Changes to a minibinder against an Arm DNA-binding domain-containing protein

The target is an Arm DNA-binding domain-containing protein from Bacteroidota, possibly just one domain of it.

Target sequence: MMDTKLSILFYSKTSKQTKDGLTPIYLRITINGERFEQSTQRYVSLKAWSKEGGRAKGNSEEARTINYFLDSLKQKVYDYQQRFCRVCYNYY

Starting binder sequence: EEEDDFDTVSYESFKKFTKLVLKALRKKGSEPQIEAFEIMRDKIRDLFEKGKLTIDDFIEFVVAGYGKLQEVLLESEEESQ

A model of the two together, with the target as the first chain:
Amino acid sequence: MMDTKLSILFYSKTSKQTKDGLTPIYLRITINGERFEQSTQRYVSLKAWSKEGGRAKGNSEEARTINYFLDSLKQKVYDYQQRFCRVCYNYY
Amino acid sequence: EEEDDFDTVSYESFKKFTKLVLKALRKKGSEPQIEAFEIMRDKIRDLFEKGKLTIDDFIEFVVAGYGKLQEVLLESEEESQ
């Protein structure tokens, strides 16, 4: 059975850690079990990243700025999904 | 491999995705749909190779392709034999 579900995940790619100890945050979009990944070009220290939450930890200005940006990307995916994926929406 | 260029993984994902969408479009899509997607693919590939692909471009391309897959799957129900 073909599964056409789309899901998103943010993760820090530790294999690409910079000299300063920062890791790039990646967006993963999964469609039918295939992963499509791209750097968000945002960076976070490994200790400041919540793997389970897919967000930066804490209430620092930096963490809030990162998380607002990630939330904006997530919303963009959902907005495009709503626009382009008619079978994924309730129709009244 | 992974040390050389982390964008290599993204490029491989891009190639897989374009093949998936084109395969579906060739089965059930129209020639205009195939041509439009190929133009978009070429634009995205060029941006990616130049290192100018933004996260917004990536999201739009992937989600638009997802919408085309859904559209084609819906049409294939009408033409299944």
């Amino acid at each position: 059975m073909m599964d056409t579900k789309l899901s998103i995940l943010f993760y820090s790619k530790t294999s690409k850690q910079t000299k300063d100890g920062l890791t790039p945050i990646y967006l993963r979009i999964t469609i039918n079990g295939e992963r499509f990944e791209q750097s968000t070009q945002r960076y976070v220290s490994l200790k400041a990243w919540s793997k389970e939450g897919g967000r930066a930890k804490g209430n620092s200005e930096e963490a809030r700025t990162i998380n607002y940006f990630l939330d904006s990307l997530k919303q963009k995916v959902y907005d495009y999904q709503q626009r382009f994926c008619r079978v994924c929406y309730n129709y009244y | 491999e992974e040390e050389d260029d982390f964008d290599t993984v993204s490029y491989e994902s891009f190639k897989k995705f374009t093949k998936l969408v084109l395969k579906a479009l060739r089965k059930k899509g129209s020639e205009p749909q195939i041509e439009a997607f190929e133009i978009m693919r070429d634009k995205i590939r060029d941006l990616f190779e130049k290192g100018k692909l933004t996260i917004d471009d990536f999201i739009e391309f992937v989600v638009a392709g997802y919408g085309k897959l859904q559209e084609v799957l819906l049409e294939s129900e009408e033409e299944s034999q």

None of the structures or effects here has been measured; all are computed predictions.

1. Rate p.Phe58Pro/p.Ala64Tyr/p.Tyr66Pro against the starting binder: helps, hurts, or neutral? Result: It hurts predicted binding greatly. In the starting binder, Phe58 lies against target Leu27, Ile29 and Phe36, Ala64 meets target Phe84, and Tyr66 hydrogen-bonds to the backbone of target Thr4. The variant cannot be placed reliably. The prolines remove aromatic rings and probably disrupt the binder's third helix, which carries all three positions.

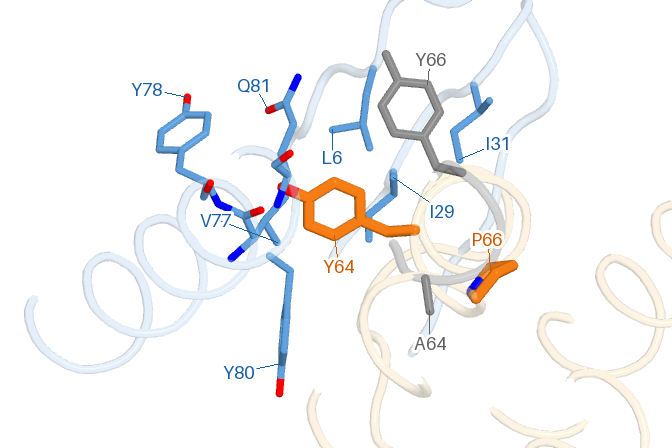
Changes p.Tyr66Pro/p.Ala64Tyr are overlaid on the earlier pose, with old side chains gray, new ones orange, and target residues, including Leu6, Ile31 and Tyr80, blue. These views use one predicted model apiece and draw its polar contacts as dashes; the text follows the consensus of the predictions, so the two can differ.

2. Does predicted binding survive p.Ser13Phe/p.Glu60His/p.Gln70Ile intact? Result: No, it weakens. Binder Ser13, in the first helix, originally touches target Phe36, Glu60 rests on target Tyr80, and Gln70 hydrogen-bonds to target Thr4. An isoleucine side chain cannot make that bond, but with no dependable model of the new complex, the cause stays open.

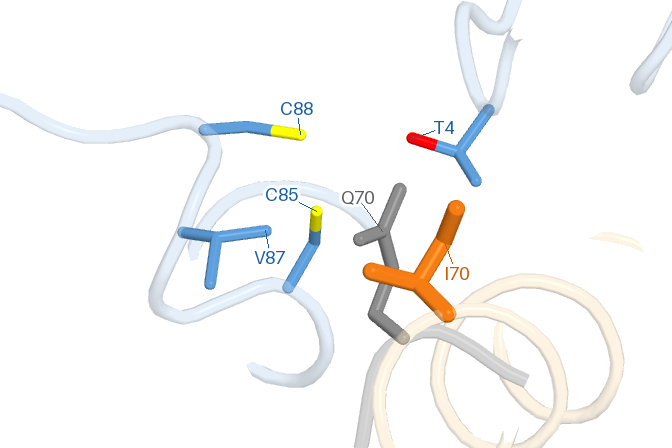
Change p.Gln70Ile is overlaid on the earlier pose beside target Thr4, Cys85 and Cys88.

3. What is the expected affinity change for the p.Glu2Gln/p.Ile59Leu variant? Result: A decrease. Binder Glu2, in a loop, only grazes target Lys16, whereas Ile59, in the third helix, nestles among target Leu27, Leu73, Val77 and Tyr80. The variant's position is uncertain. This hydrophobic patch may prefer isoleucine's branching to leucine's, though neither change is tested alone.

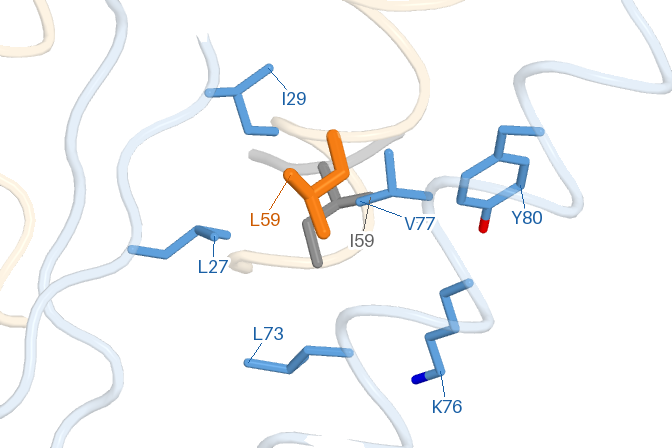
Change p.Ile59Leu is shown among target Leu27, Leu73, Val77 and Tyr80.

4. Rate p.Ser10Ala/p.Tyr66His: helps, hurts, or neutral? Result: It helps predicted binding. In the binder's first helix, Ala10 gives up serine's hydrogen bonds to target Gln38 and the Glu37 backbone. Binder His66 stays against target Thr4, Leu6 and Ile31 but lacks tyrosine's hydrogen bond. These lost contacts do not explain the gain. Both changes carry forward, making this the best design so far and the basis for comparison.

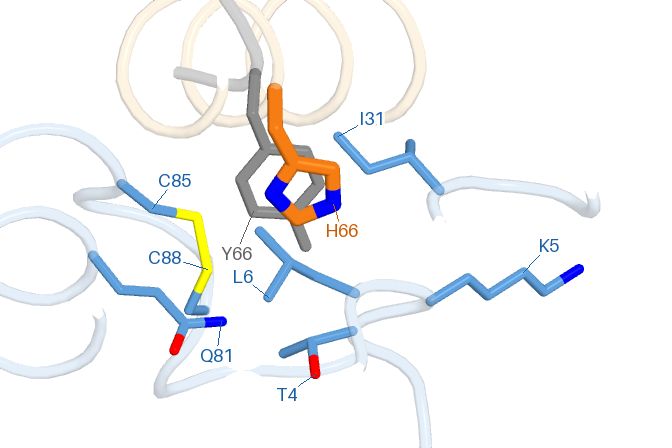
Change p.Tyr66His is shown with target Thr4, Leu6 and Ile31.

5. Does predicted binding survive p.Ile59Gln/p.Val63Ile intact? Result: No, it weakens sharply. Binder Ile59 and Val63, a helical turn apart, share the target surface around Val77 and Tyr80. No trustworthy placement emerges for the variant. Glutamine's polar amide probably suits that oily surface poorly, and the larger Ile63 may add crowding.

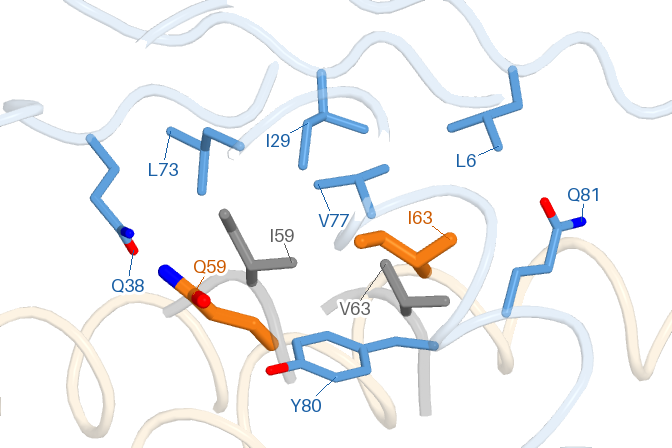
Changes p.Ile59Gln/p.Val63Ile appear with target Leu73, Val77, Tyr80 and Gln81.

6. What is the expected affinity change for the p.Lys16Arg/p.Ala64Phe variant? Result: None to speak of. Binder Arg16, in the first helix, keeps lysine's positive charge and its salt bridge to target Glu34. Binder Phe64 meets target Phe84 as alanine does. The partners stay the same, which may explain the tie, and the design is not kept.

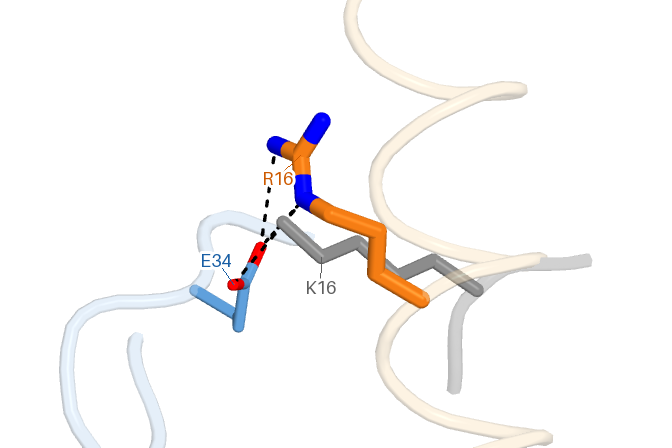
Change p.Lys16Arg appears beside target Glu34.

7. Rate p.Asp4Ile/p.Ala64Phe/p.Leu73Lys/p.Ser76Leu: helps, hurts, or neutral? Result: It helps modelled binding. Binder Lys73, in the third helix, gains a contact with target Met2, and Phe64 stays against target Phe84. Binder positions 4 and 76 have no lasting partner before or after, while Phe58 loses target Leu27. No single change can take the credit, and all four carry forward.

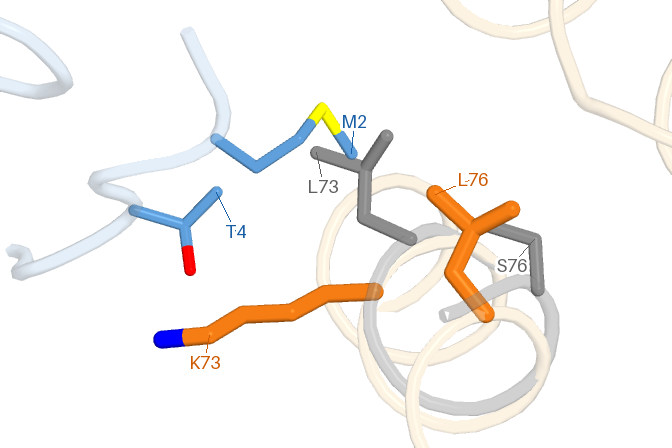
Changes p.Leu73Lys/p.Ser76Leu are drawn with target Met2 and Thr4.

8. Does predicted binding survive p.Ala10Ser/p.Phe58Leu intact? Result: No, it weakens. Binder Phe58 spans Phe36, Glu37 and Gln38 on a target strand, but Leu58 reaches only Phe36. Binder Ser10 merely brushes that strand, losing alanine's contact with target Gln38, and the salt bridge from binder Lys16 to target Glu34 disappears. Leucine may be too small to replace the broad ring.

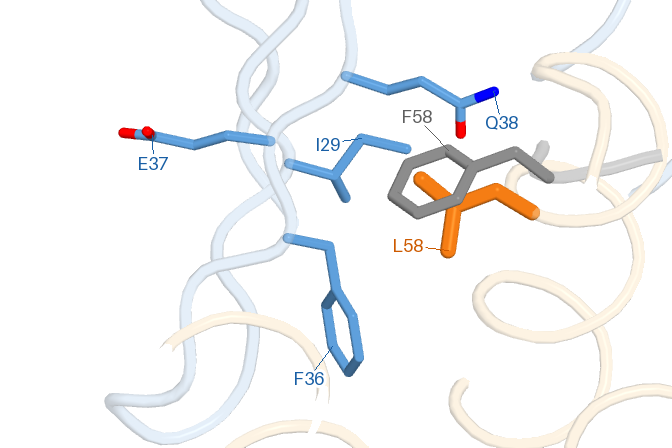
Change p.Phe58Leu is drawn with target Ile29, Phe36, Glu37 and Gln38.

9. What is the expected affinity change for the p.Lys16Arg/p.Leu53Ile/p.Phe58Ala/p.Leu74Ala variant? Result: A large decrease. The binder sits differently, with Ala58 keeping none of phenylalanine's contacts. Binder Arg16 lies along target Ile31, Glu34 and Phe36 without lysine's salt bridge, and binder positions 53 and 74 make little or no contact either way. Losing the ring at 58 plausibly removes an anchor.

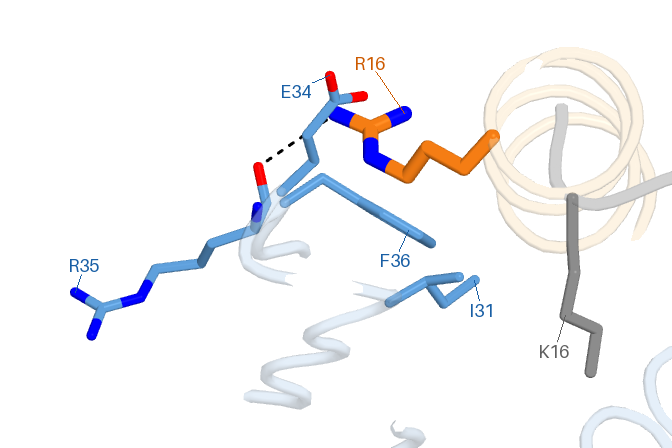
Change p.Lys16Arg appears with target Ile31, Glu34, Arg35 and Phe36, the old binder overlaid on the new pose.

10. Rate p.Phe17Arg/p.Ile59Glu/p.Gln70Ala: helps, hurts, or neutral? Result: It hurts predicted binding severely. In the best design so far, binder Phe17 covers target Ile31 and Phe36, Ile59 occupies its hydrophobic patch, and Gln70 touches target Thr4 and Cys85. The variant has no reliable placement. Burying a charge is costly, so Glu59 is a likely culprit, perhaps along with Arg17.

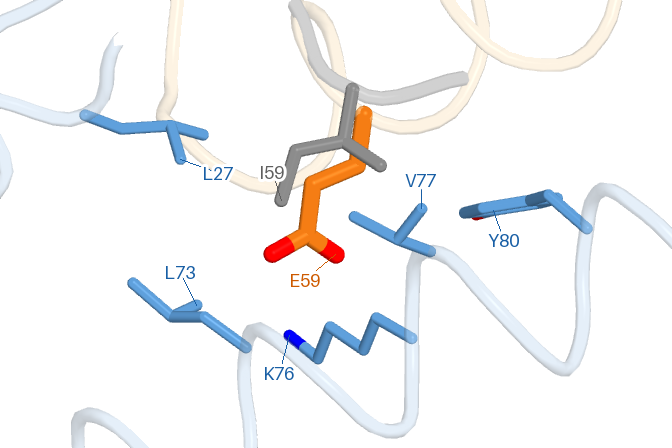
Change p.Ile59Glu is overlaid on the earlier pose among target Leu27, Leu73, Val77 and Tyr80.

11. Does predicted binding survive p.Val9Asp/p.Phe17Arg intact? Result: Yes, about intact. Binder Asp9, in the first helix, keeps valine's contact with target Tyr26, adding a hydrogen bond to it and salt bridges to target Lys13 and Lys16. However, it sits near the like-charged target Glu37, and binder Arg17 loses target Ile31. Gains and losses may cancel, and the design is not kept. Tolerance of Arg17 here adds to the suspicion of Glu59 in design 10.

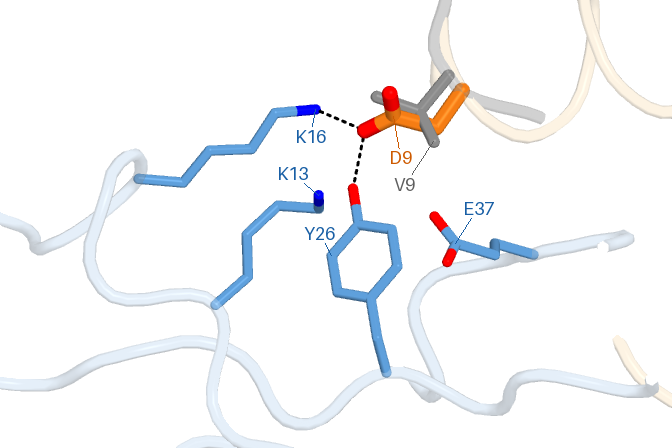
Change p.Val9Asp is shown with target Lys13, Lys16, Tyr26 and Glu37.

12. What is the expected affinity change for the p.Leu20Glu/p.Glu60Asp/p.Val62Leu/p.Lys73Arg variant? Result: A large decrease. Binder Glu20 loses a faint contact with target Glu34, Asp60 trades target Tyr80 and Phe84 for a salt bridge to target Lys76, and Arg73 leaves target Met2 to hydrogen-bond to target Thr4. Binder Leu62 extends from target Ile29 to Ile31 and Phe36 as well. The whole binder shifts, so the added bulk at 62 or the lost contact with aromatic rings may outweigh the new bonds.

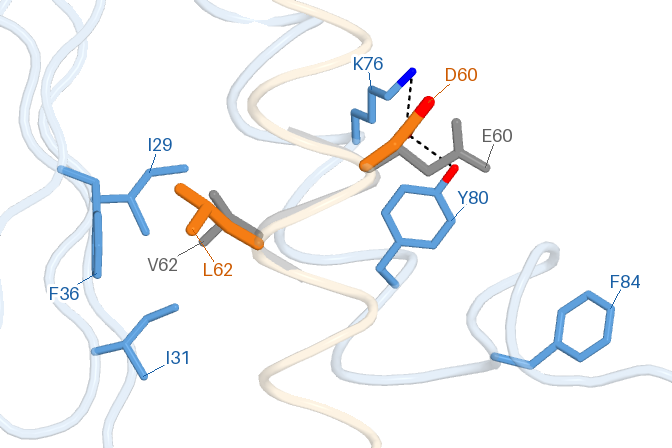
Changes p.Val62Leu/p.Glu60Asp are shown with target Ile29, Phe36, Lys76 and Tyr80.

13. Rate p.Leu20Met/p.Val62Ala: helps, hurts, or neutral? Result: It helps computed binding. Where binder Leu20 only skims target Glu34, the flexible Met20 reaches from the first helix across target Ile31, Asn32 and Glu34. Binder Ala62 keeps target Ile29 and adds target Phe36, perhaps because a smaller side chain allows a closer fit. Elsewhere, binder Glu2 pairs with target Arg42 and Ile4 meets target Gln38 and Gln41, although binder Lys16 loses its salt bridge. Both changes carry forward.

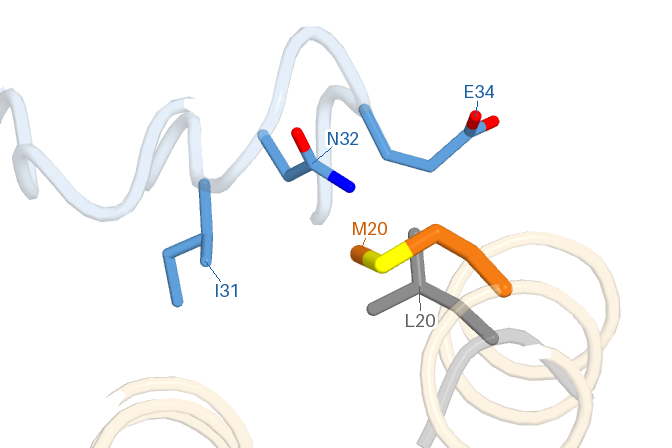
Change p.Leu20Met appears beside target Ile31, Asn32 and Glu34.

14. Does predicted binding survive p.Ile4Ala/p.Phe17Tyr/p.Phe58Met/p.Glu71Arg intact? Result: No, it weakens. Binder Tyr17 and Met58 keep their predecessors' partners, and position 71 stays out of contact. Binder Ala4, however, loses target Gln38 and Gln41, and the salt bridge from binder Glu2 to target Arg42 breaks. A looser N-terminal loop may be responsible, though a poorer fit at 17 or 58 remains possible.

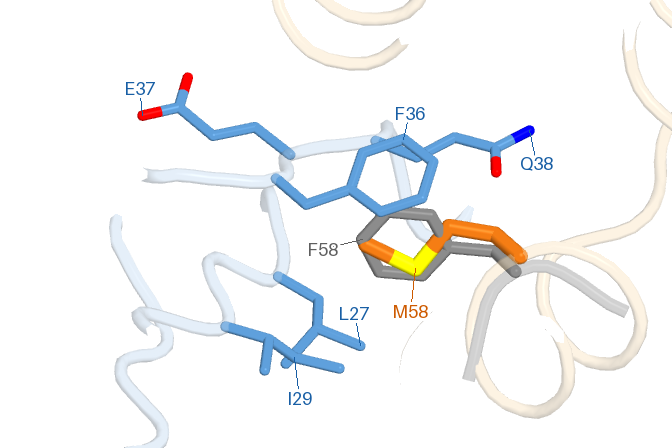
Change p.Phe58Met appears among target Leu27, Ile29, Phe36 and Gln38.

15. What is the expected affinity change for the p.Lys16Arg/p.Phe58Pro/p.Phe64Met variant? Result: A large decrease. Beforehand, binder Lys16 touches target Glu34, Phe64 meets target Phe84, and Phe58 lies across the target's strands. As in design 1, the variant cannot be positioned with confidence. The shared Pro58 is the natural suspect, since it removes the aromatic ring and tends to distort helices.

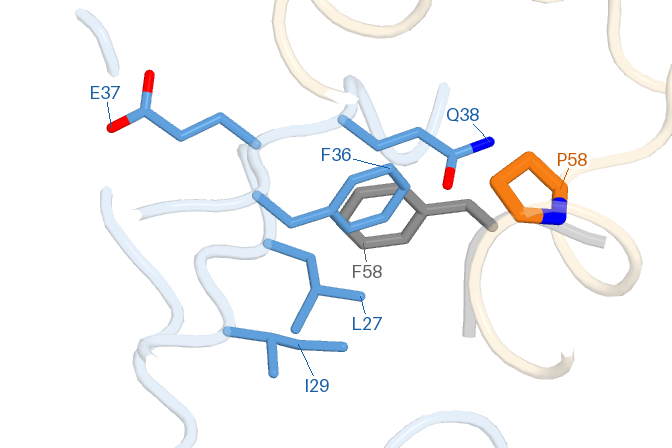
Change p.Phe58Pro is drawn with target Leu27, Ile29, Phe36 and Gln38.

16. Rate p.Ile4Asn/p.Met20Leu: helps, hurts, or neutral? Result: It hurts predicted binding greatly. Binder Asn4 lets go of target Gln38 and Gln41, and Leu20 retains only target Asn32. Salt bridges from binder Glu2 and Asp7 to target Arg42 and Lys16 also vanish. With designs 13 and 14, this suggests that Ile4 steadies the loop and that Met20's reach matters, although their shares cannot be separated.

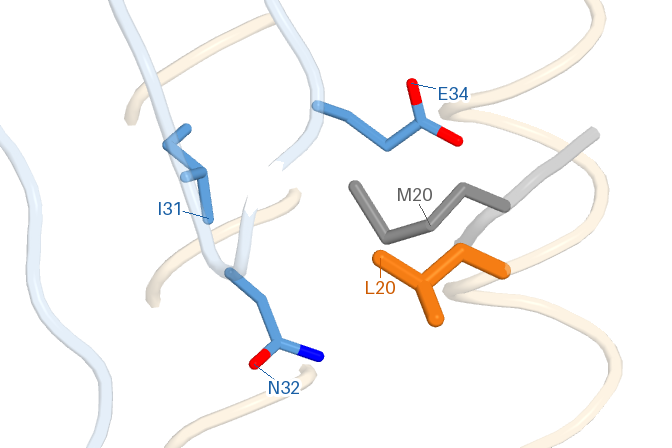
Change p.Met20Leu is drawn beside target Ile31, Asn32 and Glu34.

17. Does predicted binding survive p.Val9Asp/p.Ala24Asn/p.Gln70Ala intact? Result: Yes, and it improves. Binder Val9 simply touches target Lys13, whereas Asp9 forms salt bridges to target Lys13 and Lys16. Binder Asn24 meets target Met2 more fully than alanine, and position 70 remains marginal. Binder His66 and Leu74 also gain target Cys88 and Val87, respectively. Charge pairing plausibly helps, with binder Phe17 retained this time, but Asp9 is not tested alone. All three changes carry forward.

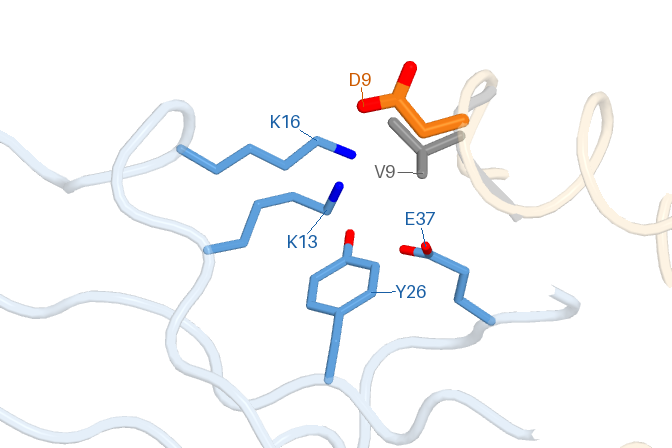
Change p.Val9Asp is drawn with target Lys13, Lys16, Tyr26 and Glu37.

18. What is the expected affinity change for the p.Val63Phe/p.Ala70Thr variant? Result: A decrease. Binder Val63 fits against Val77, Tyr80, Gln81 and Phe84 on the target helix. Phe63 gains target Leu6 and Lys76 but loses target Gln81 and Phe84, while binder Thr70 hardly engages. The binder's N-terminal loop also loses contacts with target Gln38, Gln41 and Arg42, suggesting that bulk at 63 disturbs the fit some distance away.

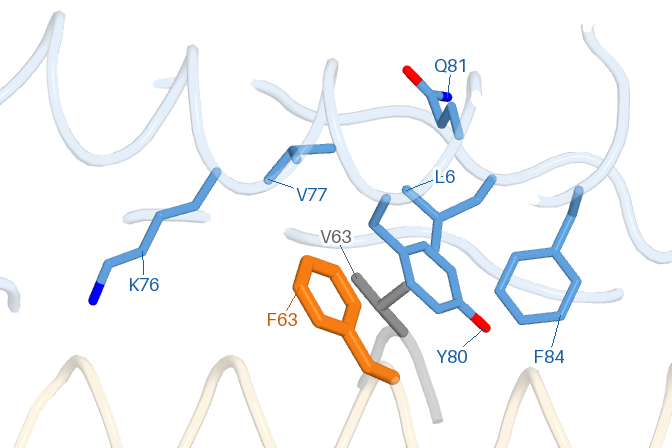
Change p.Val63Phe is shown among target Leu6, Val77, Tyr80 and Phe84.

19. Rate p.Lys16Arg/p.Val63Met: helps, hurts, or neutral? Result: It hurts predicted binding. Binder Arg16 gains a salt bridge to target Glu34, but Met63 exchanges target Phe84 for target Leu6, and the same loop contacts disappear as in design 18. Since Arg16 is tolerated in design 6, the larger side chain at 63 is the likelier cause.

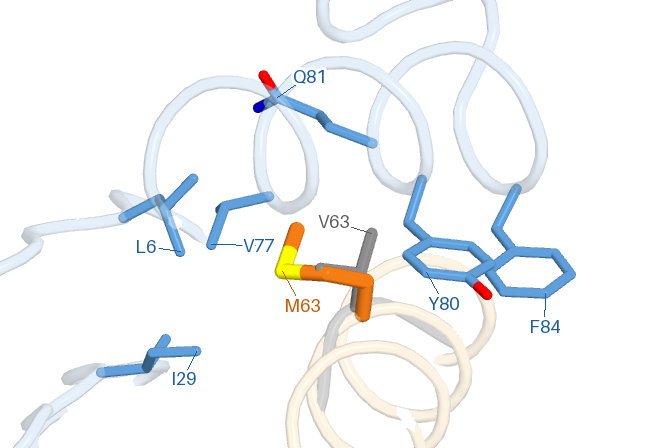
Change p.Val63Met is shown among target Leu6, Val77, Tyr80 and Phe84.

Design 17 is the best overall and is predicted to bind far better than the starting binder.

Final binder sequence: EEEIDFDTDAYESFKKFTKMVLKNLRKKGSEPQIEAFEIMRDKIRDLFEKGKLTIDDFIEFAVFGHGKLAEVKLELEEESQ

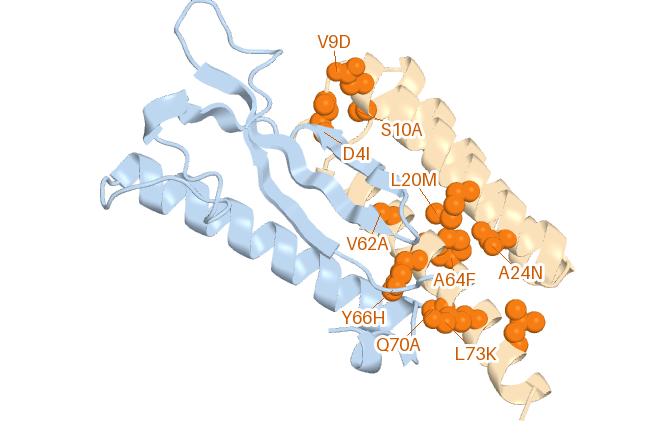
The whole final complex shows the target in pale blue and the binder in pale orange, with side chains that differ from the start as orange spheres.

For this target, the predictions favor a hydrophobic core presented by the binder's third helix. It needs an aromatic Phe58 across target Leu27, Ile29 and Phe36, with a branched Ile59 and a compact Val63 against target Val77 and Tyr80. A small Ala62 fits between the helix and the target's strands, and His66 suits the area around target Thr4 and Leu6. From the binder's first helix, Phe17 covers target Ile31 and Phe36, and the long Met20 reaches target Ile31, Asn32 and Glu34.

Around that core, the predictions favor Ile4 against target Gln38 and Gln41, and acidic binder residues at 2, 7 and 9 facing target Arg42, Lys16 and Lys13. They argue against proline in the third helix, losing the ring at 58, polar or charged residues (and perhaps even leucine) at 59, added bulk at 62 or 63, and a small or polar residue at 4. Every design combines changes, so each of these preferences is an inference.